Side-chain swaps in an antibody Fv against sugar fermentation stimulation protein B

The target is sugar fermentation stimulation protein B from Gammaproteobacteria.

Target sequence, whose residues carry no prefix: MSTLESAKKSQKESDWHRADIVAALHKQGWSLRRLSLHHGYKSAGALKNALDRPWPKGQKIIADAIGISPDEIWPTRYHKAFSGEWN

Starting Fv, with heavy (H:) and light (L:) chains each numbered sequentially: VH: QVQLVESGGGVVRPGRSLRLSCAASGFTFSRFEMNWVRQAPGKGLEWVAYITLGSKSQYYRDSVKGRFTISRDDSKNTLYLQMNSLRTEDTAVYYCARLGPDGSLGGYFISAMDVWGLGTTVTVSS VL: DIVMTQSPLSLSVTPGEPASISCRSSQSLVDGEGNTYLDWYLQKPGHSPQLLIYLLSKRYSGVPDRFSGSGSGTEYTLKISRVEAEDVGVYYCMQTIQIPFTFGQGTKLEIK

Predicted complex (target, then binder):
Amino acid sequence: MSTLESAKKSQKESDWHRADIVAALHKQGWSLRRLSLHHGYKSAGALKNALDRPWPKGQKIIADAIGISPDEIWPTRYHKAFSGEWN
Amino acid sequence: QVQLVESGGGVVRPGRSLRLSCAASGFTFSRFEMNWVRQAPGKGLEWVAYITLGSKSQYYRDSVKGRFTISRDDSKNTLYLQMNSLRTEDTAVYYCARLGPDGSLGGYFISAMDVWGLGTTVTVSS
Amino acid sequence: DIVMTQSPLSLSVTPGEPASISCRSSQSLVDGEGNTYLDWYLQKPGHSPQLLIYLLSKRYSGVPDRFSGSGSGTEYTLKISRVEAEDVGVYYCMQTIQIPFTFGQGTKLEIK
């Protein structure tokens, strides 16, 4: 486990801290609540799940709202060499 | 100068249709999500419908779902409520309301209905 | 659905005296970022509602500082430190954390 996690970190930049993701959304005029409701989710907490764990659809929604690619925000979630780790 | 003005209310029999309009001025309408809220005579406020930016998503209270349709035309700065199969319990003053924040630079962020229209009255009776 | 319950439903206050209105939610109104999506509106007689307080405790532009909002858990309070004649009307709390959005029943404030 630790060796594999170390290898993942050494390959790419670190994922953004969740506070930085939220701040980037706010600068674009979004909150996770409004973005969640905008995209058809009934709960303000829906897109928070993308911060907590891999969820490609939620990641794309957030990244599009910020205006950058999701692999720039979460580099460790997009390394196909570790296919069992991305879901 | 920021203003919302509803129109299209009237007296109709049950089962008929009405279309409400809400004309917006004094702000960039396309940057704001919008709601309809109603108030039956002598009663409290009741949320009816909500539409997000670019009409991406629409939500309704259960009692109007399938009968009412919220829509917006950003080129005309106008919000609409199409009300079909009207019932006596739909009798109310209908308000449109703008949902902040405005999305401006500097992180300003309200997340509440900060501007309300004057209301238009819908009466559904036999 | 989140049920919003206000108390009292009616309140009669002498001008210059404080007033307090309570609102309780059937579920948490807090998102994962710590924001509490609880708003307060005032509807003066014959007028449309107007925003007073948003995000639990933030005063909307132009609202006098005698109005304050607070709360913890699922209990919320609107306080008016010194009631004035212009404060007469019906006060509503509202949640916007989930669909359907819901209001409290309203609290009518009258001058004694």
């Amino acid at each position: 486990m630790s060796t594999l996690e170390s290898a993942k970190k050494s390959q790419k930049e670190s994922d953004w801290h969740r506070a930085d993701i939220v701040a980037a959304l706010h600068k674009q005029g979004w909150s996770l609540r409004r973005l969640s409701l905008h995209h058809g989710y009934k709960s303000a907490g829906a897109l928070k799940n993308a911060l907590d764990r891999p969820w490609p659809k939620g990641q794309k929604i957030i990244a599009d709202a910020i205006g950058i690619s999701p692999d720039e925000i979460w580099p460790t979630r997009y390394h196909k060499a570790f296919s069992g780790e991305w879901n | 100068q920021v203003q919302l003005v509803e129109s299209g209310g009237g007296v109709v029999r049950p089962g008929r249709s009405l279309r409400l309009s809400c004309a917006a001025s004094g702000f960039t309408f396309s940057r704001f999500e919008m709601n309809w809220v109603r108030q039956a005579p002598g009663k409290g406020l009741e949320w009816v419908a909500y539409i997000t930016l670019g009409s991406k998503s629409q939500y309704y209270r259960d009692s109007v779902k399938g009968r009412f349709t919220i829509s917006r035309d950003d080129s005309k700065n106008t919000l609409y409520l199409q009300m079909n199969s009207l019932r006596t319990e739909d009798t109310a003053v209908y308000y449109c309301a703008r949902l902040g924040p405005d999305g401006s630079l500097g992180g300003y962020f309200i997340s509440a209905m900060d501007v309300w229209g004057l209301g238009t009255t819908v009466t559904v009776s036999s | 659905d989140i049920v919003m319950t206000q108390s009292p439903l009616s309140l009669s206050v002498t001008p210059g005296e404080p007033a307090s209105i309570s609102c309780r939610s059937s579920q948490s109104l807090v998102d994962g970022e710590g924001n509490t999506y609880l708003d307060w509106y005032l509807q003066k007689p014959g007028h449309s509602p107007q925003l007073l307080i948003y995000l639990l405790s933030k005063r909307y532009s132009g609202v006098p500082d005698r109005f304050s909002g607070s709360g913890s858990g699922t209990e919320y309070t609107l306080k008016i430190s010194r009631v004035e004649a212009e404060d007469v009307g019906v006060y509503y709390c509202m949640q916007t954390i989930q669909i359907p959005f819901t209001f409290g029943q309203g609290t009518k404030l009258e001058i004694k």

Every structure and outcome here is a computed prediction, and none has been checked by experiment.

1. Does swapping L:isoleucine 99 to serine enhance binding to the target? No, predicted binding drops sharply, and the starting design remains the current lead. In CDR-L3, L:Ile99 rests against target Lys42, and their backbones share a hydrogen bond. With serine, the model finds no reliable placement for the antibody. Serine has the same backbone groups, so the hydrophobic bulk and shape of isoleucine are probably what seat the loop for that bond.

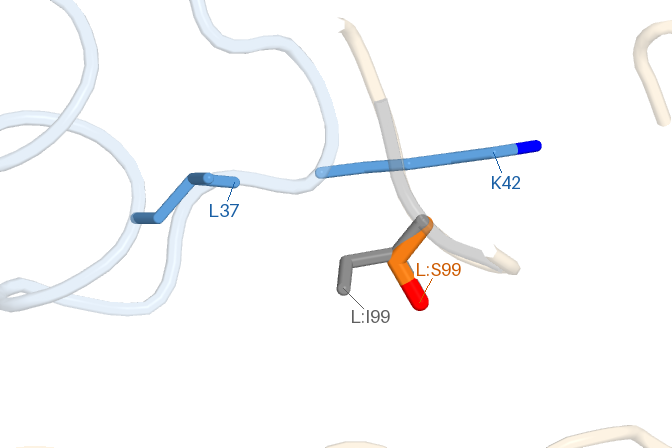
The swap of L:isoleucine 99 to serine, with the old side chain gray, the new one orange, and target Leu37 and Lys42 blue. Here and below, any dashes link polar atoms that lie close in one sampled model; the text goes by what most predictions agree on, which may be fewer bonds.

2. Does changing H:lysine 56 to isoleucine do anything to binding at all? Not really, it is predicted to be neutral, so the swap is not kept. H:Lys56 in CDR-H2 lies against target His38 and His39, whereas isoleucine reaches only His38. Neither the positive charge nor the contact with His39 appears to contribute much.

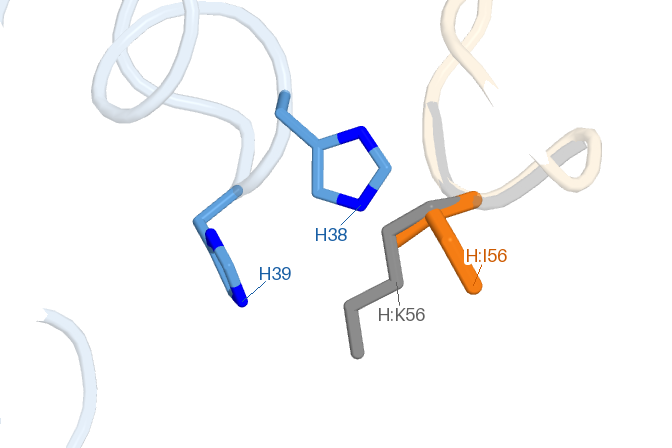
The swap of H:lysine 56 to isoleucine, beside target His38 and His39.

3. Is the interaction likely to be reinforced by swapping L:isoleucine 99 to histidine? No, it is predicted to be severely undermined, and the current lead stands. This mutant gives no trustworthy complex in which to look for isoleucine's packing and backbone bond with target Lys42. Histidine offers more bulk than serine, but a flat, polar ring seems a poor substitute for a branched hydrocarbon.

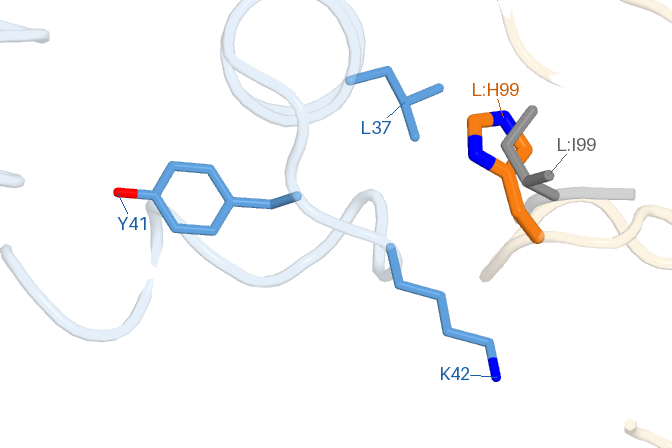
The swap of L:isoleucine 99 to histidine, with target Leu37, Tyr41 and Lys42.

4. If we change L:threonine 96 to asparagine, do we lose affinity? No, we gain predicted affinity, and this mutant becomes the current lead. Either residue at this CDR-L3 position hydrogen-bonds to target Arg33 through its backbone. Elsewhere, H:Tyr59 gains contact with target Tyr41, while H:Glu33 loses its packing against target Arg34. These small shifts do not clearly explain the improvement.

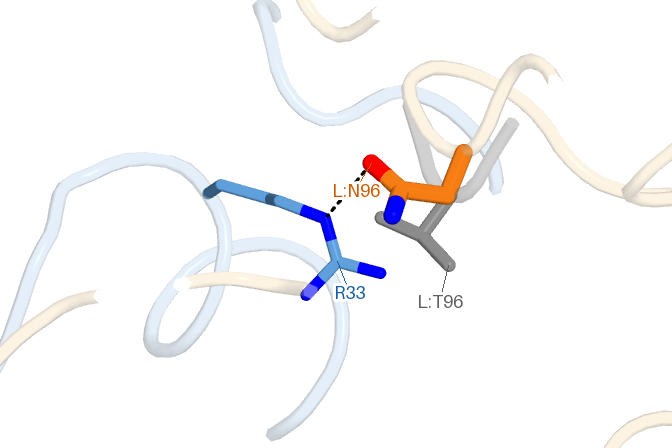
The swap of L:threonine 96 to asparagine, next to target Arg33.

5. Does the H:serine 111 to alanine mutant bind the target better? Yes, modelled binding is enhanced, and alanine joins L:Asn96 in the current lead. H:Ser111 in CDR-H3 sits against target Arg33, which alanine only grazes, and H:Glu33 recovers its packing against target Arg34. One possible reading is that the serine hydroxyl costs more to strip of water than it earns at the interface.

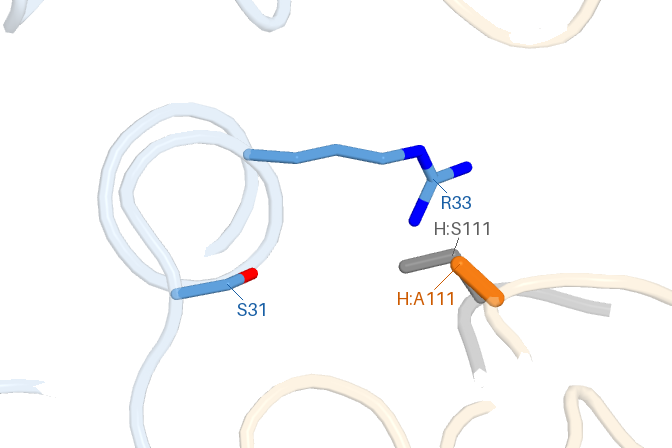
The swap of H:serine 111 to alanine, with target Ser31 and Arg33.

6. Does swapping L:isoleucine 99 to tyrosine affect binding at all? Yes, it greatly weakens predicted binding, so isoleucine stays. Where L:Ile99 holds target Lys42 through both packing and a backbone bond, tyrosine leaves the whole docking arrangement uncertain. A small polar residue and two different rings all fare badly, which suggests a need for aliphatic shape that size alone cannot meet.

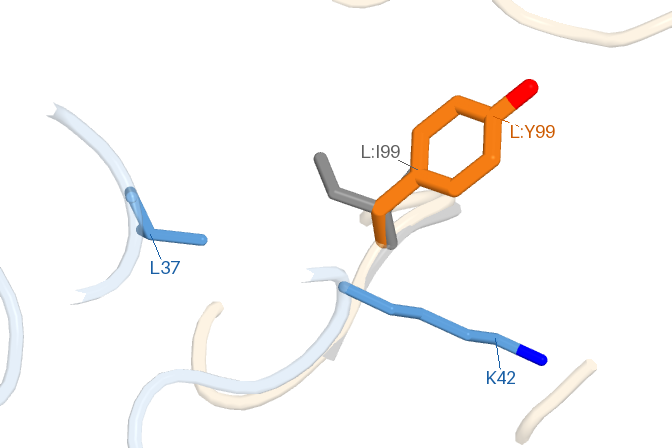
The swap of L:isoleucine 99 to tyrosine, near target Leu37 and Lys42.

7. Is changing L:glycine 32 to tyrosine likely to reinforce the interaction? No, the computed interaction is far weaker, and the current lead is unchanged. L:Gly32 in CDR-L1 just brushes target Lys48. Tyrosine hydrogen-bonds to target Arg18 and presses against Arg18, Leu32, Lys48 and Leu51. Its neighbor L:Glu33, however, trades a salt bridge with Arg18 for a hydrogen bond to target His26. The ring may crowd the loop, or the loop may need glycine's flexibility; added contacts do not guarantee a better fit.

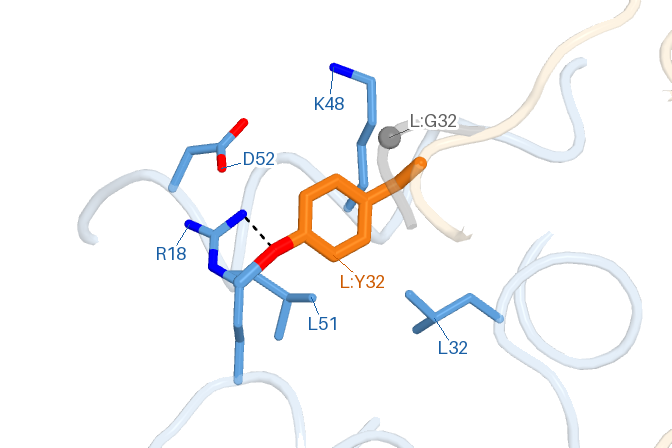
The swap of L:glycine 32 to tyrosine, among target Arg18, Leu32, Lys48, Leu51 and Asp52.

8. If we swap H:leucine 99 to glutamate, do we lose affinity? No, predicted affinity rises, and the swap is added to the current lead. H:Leu99 in CDR-H3 hardly reaches target Arg33, whereas glutamate forms a salt bridge with it. Pairing that positive side chain with a negative one is the likeliest source of the gain. The mutant also picks up a hydrogen bond from H:Thr52 to target His38 and a contact between L:Gln98 and target Ser43.

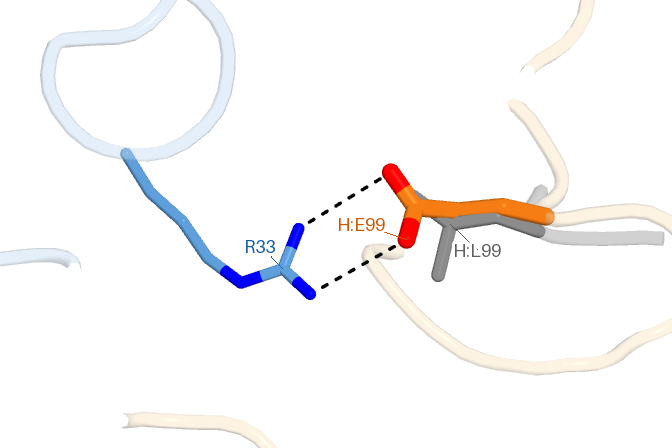
The swap of H:leucine 99 to glutamate, beside target Arg33.

9. Does changing L:asparagine 96 to tryptophan enhance binding? No, it is expected to reduce binding drastically, and the current lead keeps asparagine. The backbone of L:Asn96 hydrogen-bonds to target Arg33, but the tryptophan mutant cannot be placed on the target with any certainty. Threonine and asparagine are both compact, so there is probably too little room here for an indole ring.

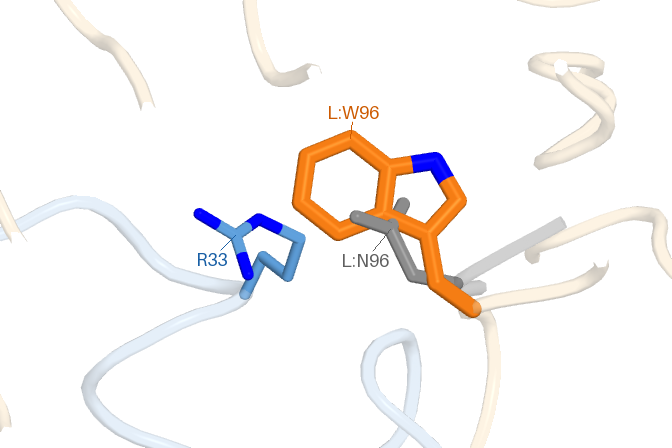
The swap of L:asparagine 96 to tryptophan, with target Arg33.

10. Does swapping H:serine 57 to threonine make any difference to binding? Not really, the prediction is about the same, and serine is retained. H:Ser57 in CDR-H2 hydrogen-bonds to the target backbone at His38 and Gly40. Threonine, which also carries a hydroxyl, keeps only the bond to His38. The bond to Gly40 therefore looks dispensable in this setting.

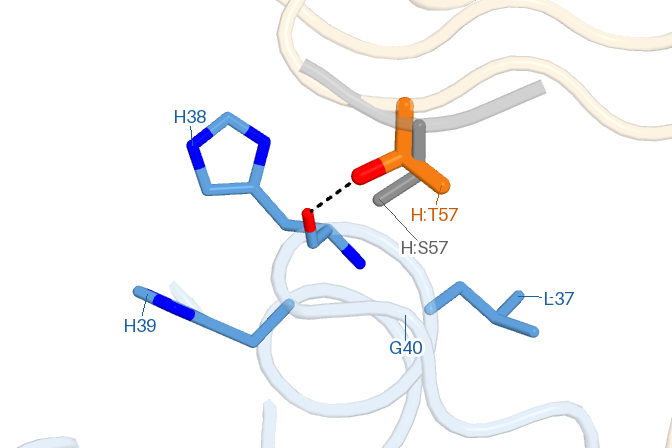
The swap of H:serine 57 to threonine, along target Leu37, His38, His39 and Gly40.

11. Is the interaction likely to be reinforced by changing H:tyrosine 59 to arginine? No, the model expects it to be undermined, so the current lead holds. H:Tyr59 in CDR-H2 hydrogen-bonds to the target backbone at Leu37, Gly40 and Tyr41, and lies against these residues and Lys42. Arginine keeps a bond and packing only at Gly40, suggesting that a flexible, charged chain cannot cover this loop as the ring does. L:Gln98 also leaves target Ser43. H:Lys65 no longer sits near the like-charged target Lys42, but any relief is apparently insufficient.

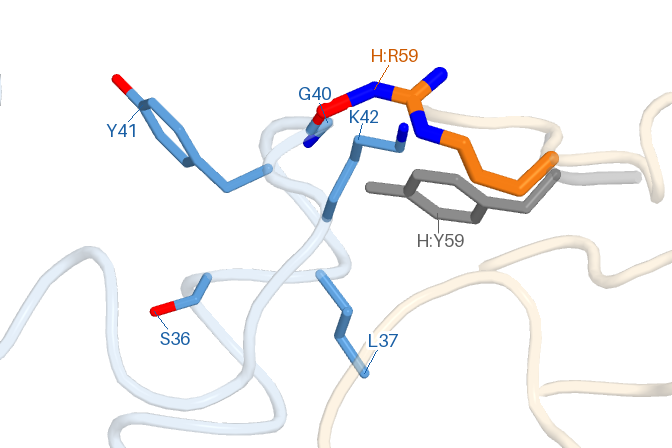
The swap of H:tyrosine 59 to arginine, with target Ser36, Leu37, Gly40, Tyr41 and Lys42.

12. If we change H:threonine 52 to proline, do we lose affinity? Yes, computed affinity falls steeply, and threonine stays. H:Thr52 in CDR-H2 both touches and hydrogen-bonds to target His38; proline keeps only the touch. The backbone of H:Leu53 gains a bond to His38, but that of H:Arg31 loses its bond to target Arg34. H:Lys56 and H:Tyr59 also lose contact with target His39 and Lys42, respectively. The missing hydroxyl probably matters, and proline's rigid ring may distort the loop as well.

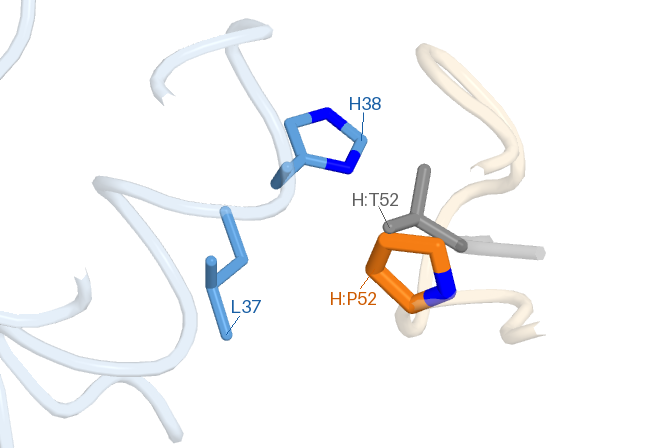
The swap of H:threonine 52 to proline, near target Leu37 and His38.

13. Does the H:tyrosine 59 to asparagine mutant show enhanced binding? No, its predicted binding is reduced, and it is set aside. Tyrosine's hydrogen bonds and packing across target Leu37, Gly40, Tyr41 and Lys42 shrink to a glancing contact with Lys42, and L:Gln98 again parts from target Ser43. Asparagine seems too short to span the gap. Together with the arginine mutant, this points to the value of a hydroxyl held out on a broad, rigid ring.

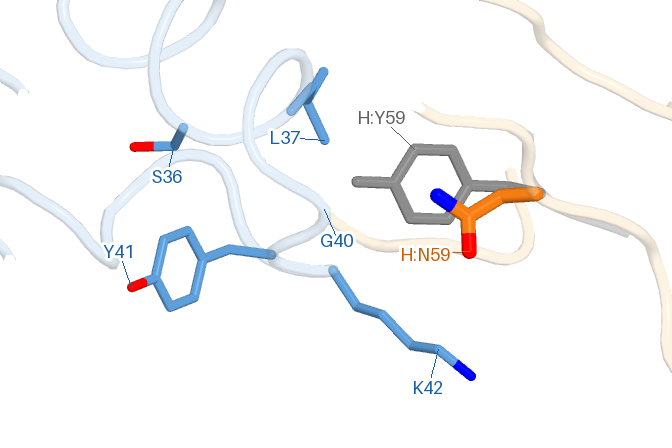
The swap of H:tyrosine 59 to asparagine, with target Ser36, Leu37, Gly40, Tyr41 and Lys42.

14. Does changing H:serine 57 to leucine do anything to binding? Yes, it weakens modelled binding, and the current lead is kept. Leucine leans on target His39 but gives up serine's bonds to the backbone of His38 and Gly40. The hydrogen bonds from H:Thr52 to His38 and from H:Arg31 to target Arg34 also disappear, while H:Lys56 switches from packing against His39 to bonding with it. Since threonine is tolerated, this position seems to favor a small residue with a hydroxyl.

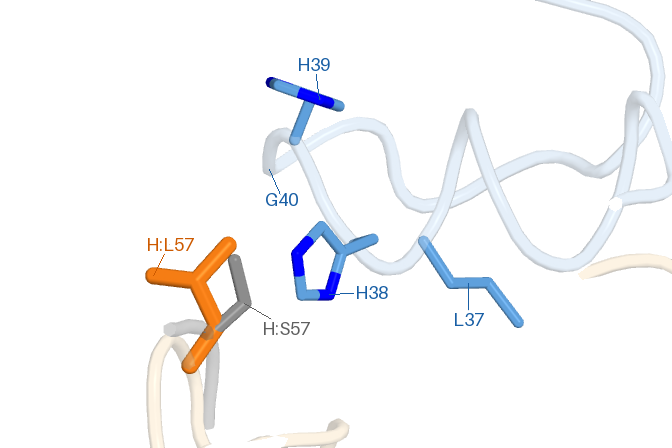
The swap of H:serine 57 to leucine, along target Leu37, His38, His39 and Gly40.

15. Is swapping H:threonine 52 to asparagine likely to reinforce the interaction? No, it is predicted to weaken it greatly, so the swap is dropped. Asparagine still lies against target His38 but, despite its polar amide, does not reproduce threonine's hydrogen bond. The contact between L:Gln98 and target Ser43 goes too. Proline loses the same bond, so the exact placement of threonine's hydroxyl appears important.

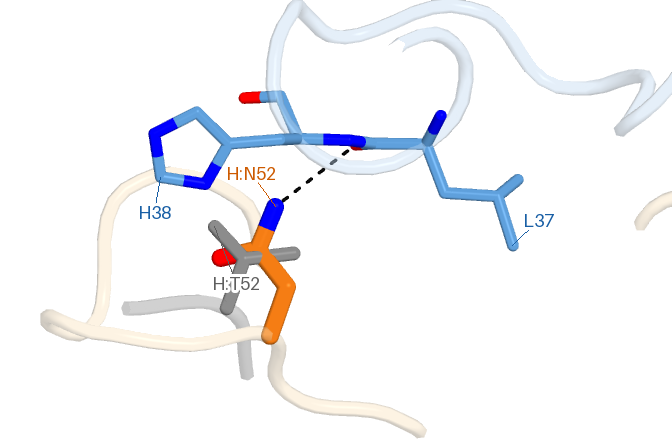
The swap of H:threonine 52 to asparagine, beside target Leu37 and His38.

16. If we swap L:glutamate 33 to isoleucine, do we lose affinity? No, predicted affinity is roughly kept, though without a gain the current lead stays as it is. L:Glu33 in CDR-L1 rests on target Val22 and Leu32. Isoleucine meets target Lys48 instead, and H:Phe109 gains a contact with target His26. The exchanged contacts may balance out, and the negative charge does not seem essential.

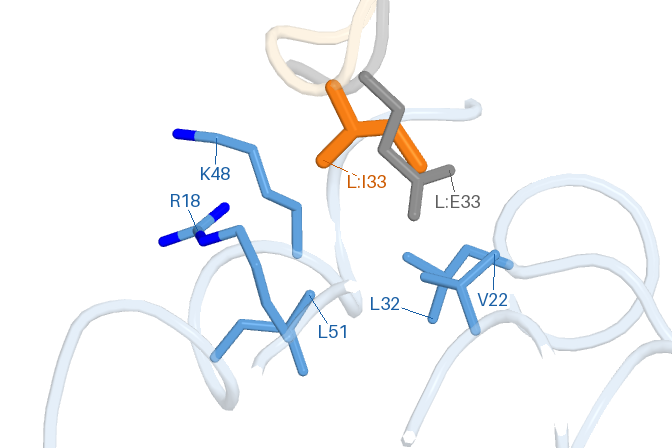
The swap of L:glutamate 33 to isoleucine, among target Arg18, Val22, Leu32, Lys48 and Leu51.

17. Does changing L:tyrosine 37 to valine enhance binding? No, predicted binding is much reduced, and tyrosine remains. L:Tyr37 in CDR-L1 lies against target Arg33 and Ala44, while valine makes no lasting contact and the antibody shifts on the target. H:Arg31 loses its bond to target Arg34, L:Gln98 leaves Ser43, and H:Lys65 moves away from Lys42. The ring probably acts as a support that valine is too short to provide.

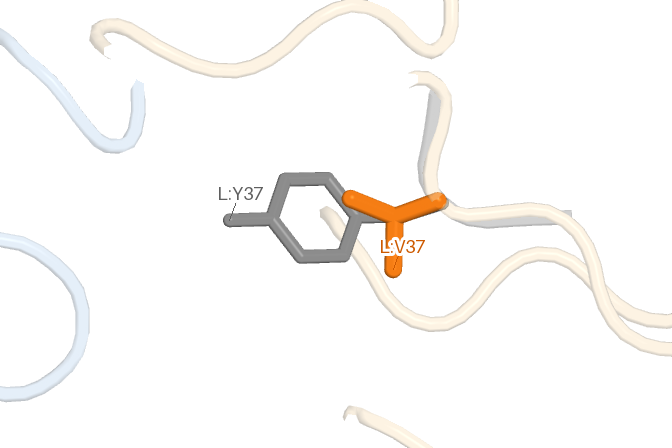
The swap of L:tyrosine 37 to valine, with the old binder laid onto the new pose and no target residue close enough to draw.

The best design overall is mutant 8, which carries L:threonine 96 to asparagine, H:serine 111 to alanine and H:leucine 99 to glutamate. It is predicted to bind far better than the starting Fv, and its interface is modelled with confidence.

Its sequence: VH: QVQLVESGGGVVRPGRSLRLSCAASGFTFSRFEMNWVRQAPGKGLEWVAYITLGSKSQYYRDSVKGRFTISRDDSKNTLYLQMNSLRTEDTAVYYCAREGPDGSLGGYFIAAMDVWGLGTTVTVSS VL: DIVMTQSPLSLSVTPGEPASISCRSSQSLVDGEGNTYLDWYLQKPGHSPQLLIYLLSKRYSGVPDRFSGSGSGTEYTLKISRVEAEDVGVYYCMQNIQIPFTFGQGTKLEIK

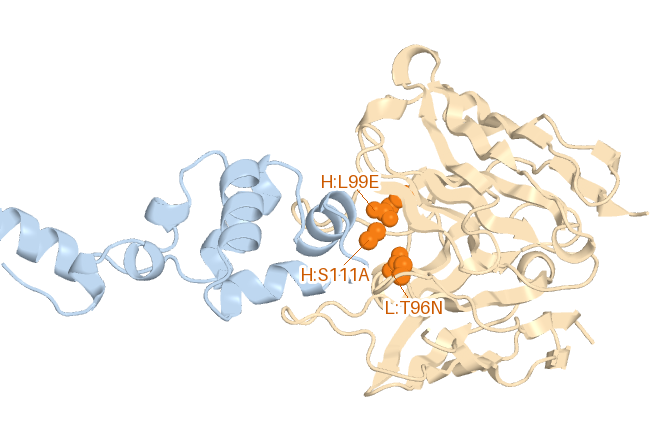
The whole final complex, with the target pale blue, the binder pale orange and the side chains that differ from the start as orange spheres.

The predictions favor a binder that surrounds target Arg33 with an acidic partner at H:99, a tyrosine ring at L:37 and compact residues nearby, with alanine at H:111 and asparagine at L:96 the best of those tried. H:Glu33 makes a further salt bridge with target Arg34, although no mutant tests its worth.

Along the target stretch from Leu37 to Lys42, they favor well-placed hydroxyls and close packing: H:Thr52 for His38, serine or threonine at H:57 and tyrosine at H:59 for the target backbone, and the branched, aliphatic L:Ile99 against Lys42. H:56 and L:33 are more forgiving, each accepting isoleucine in place of a charged residue.

The predictions disfavor large rings at L:32 and L:96, polar or aromatic replacements at L:99, shortening L:Tyr37, and removing the hydroxyl-bearing side chains at H:52, H:57 and H:59.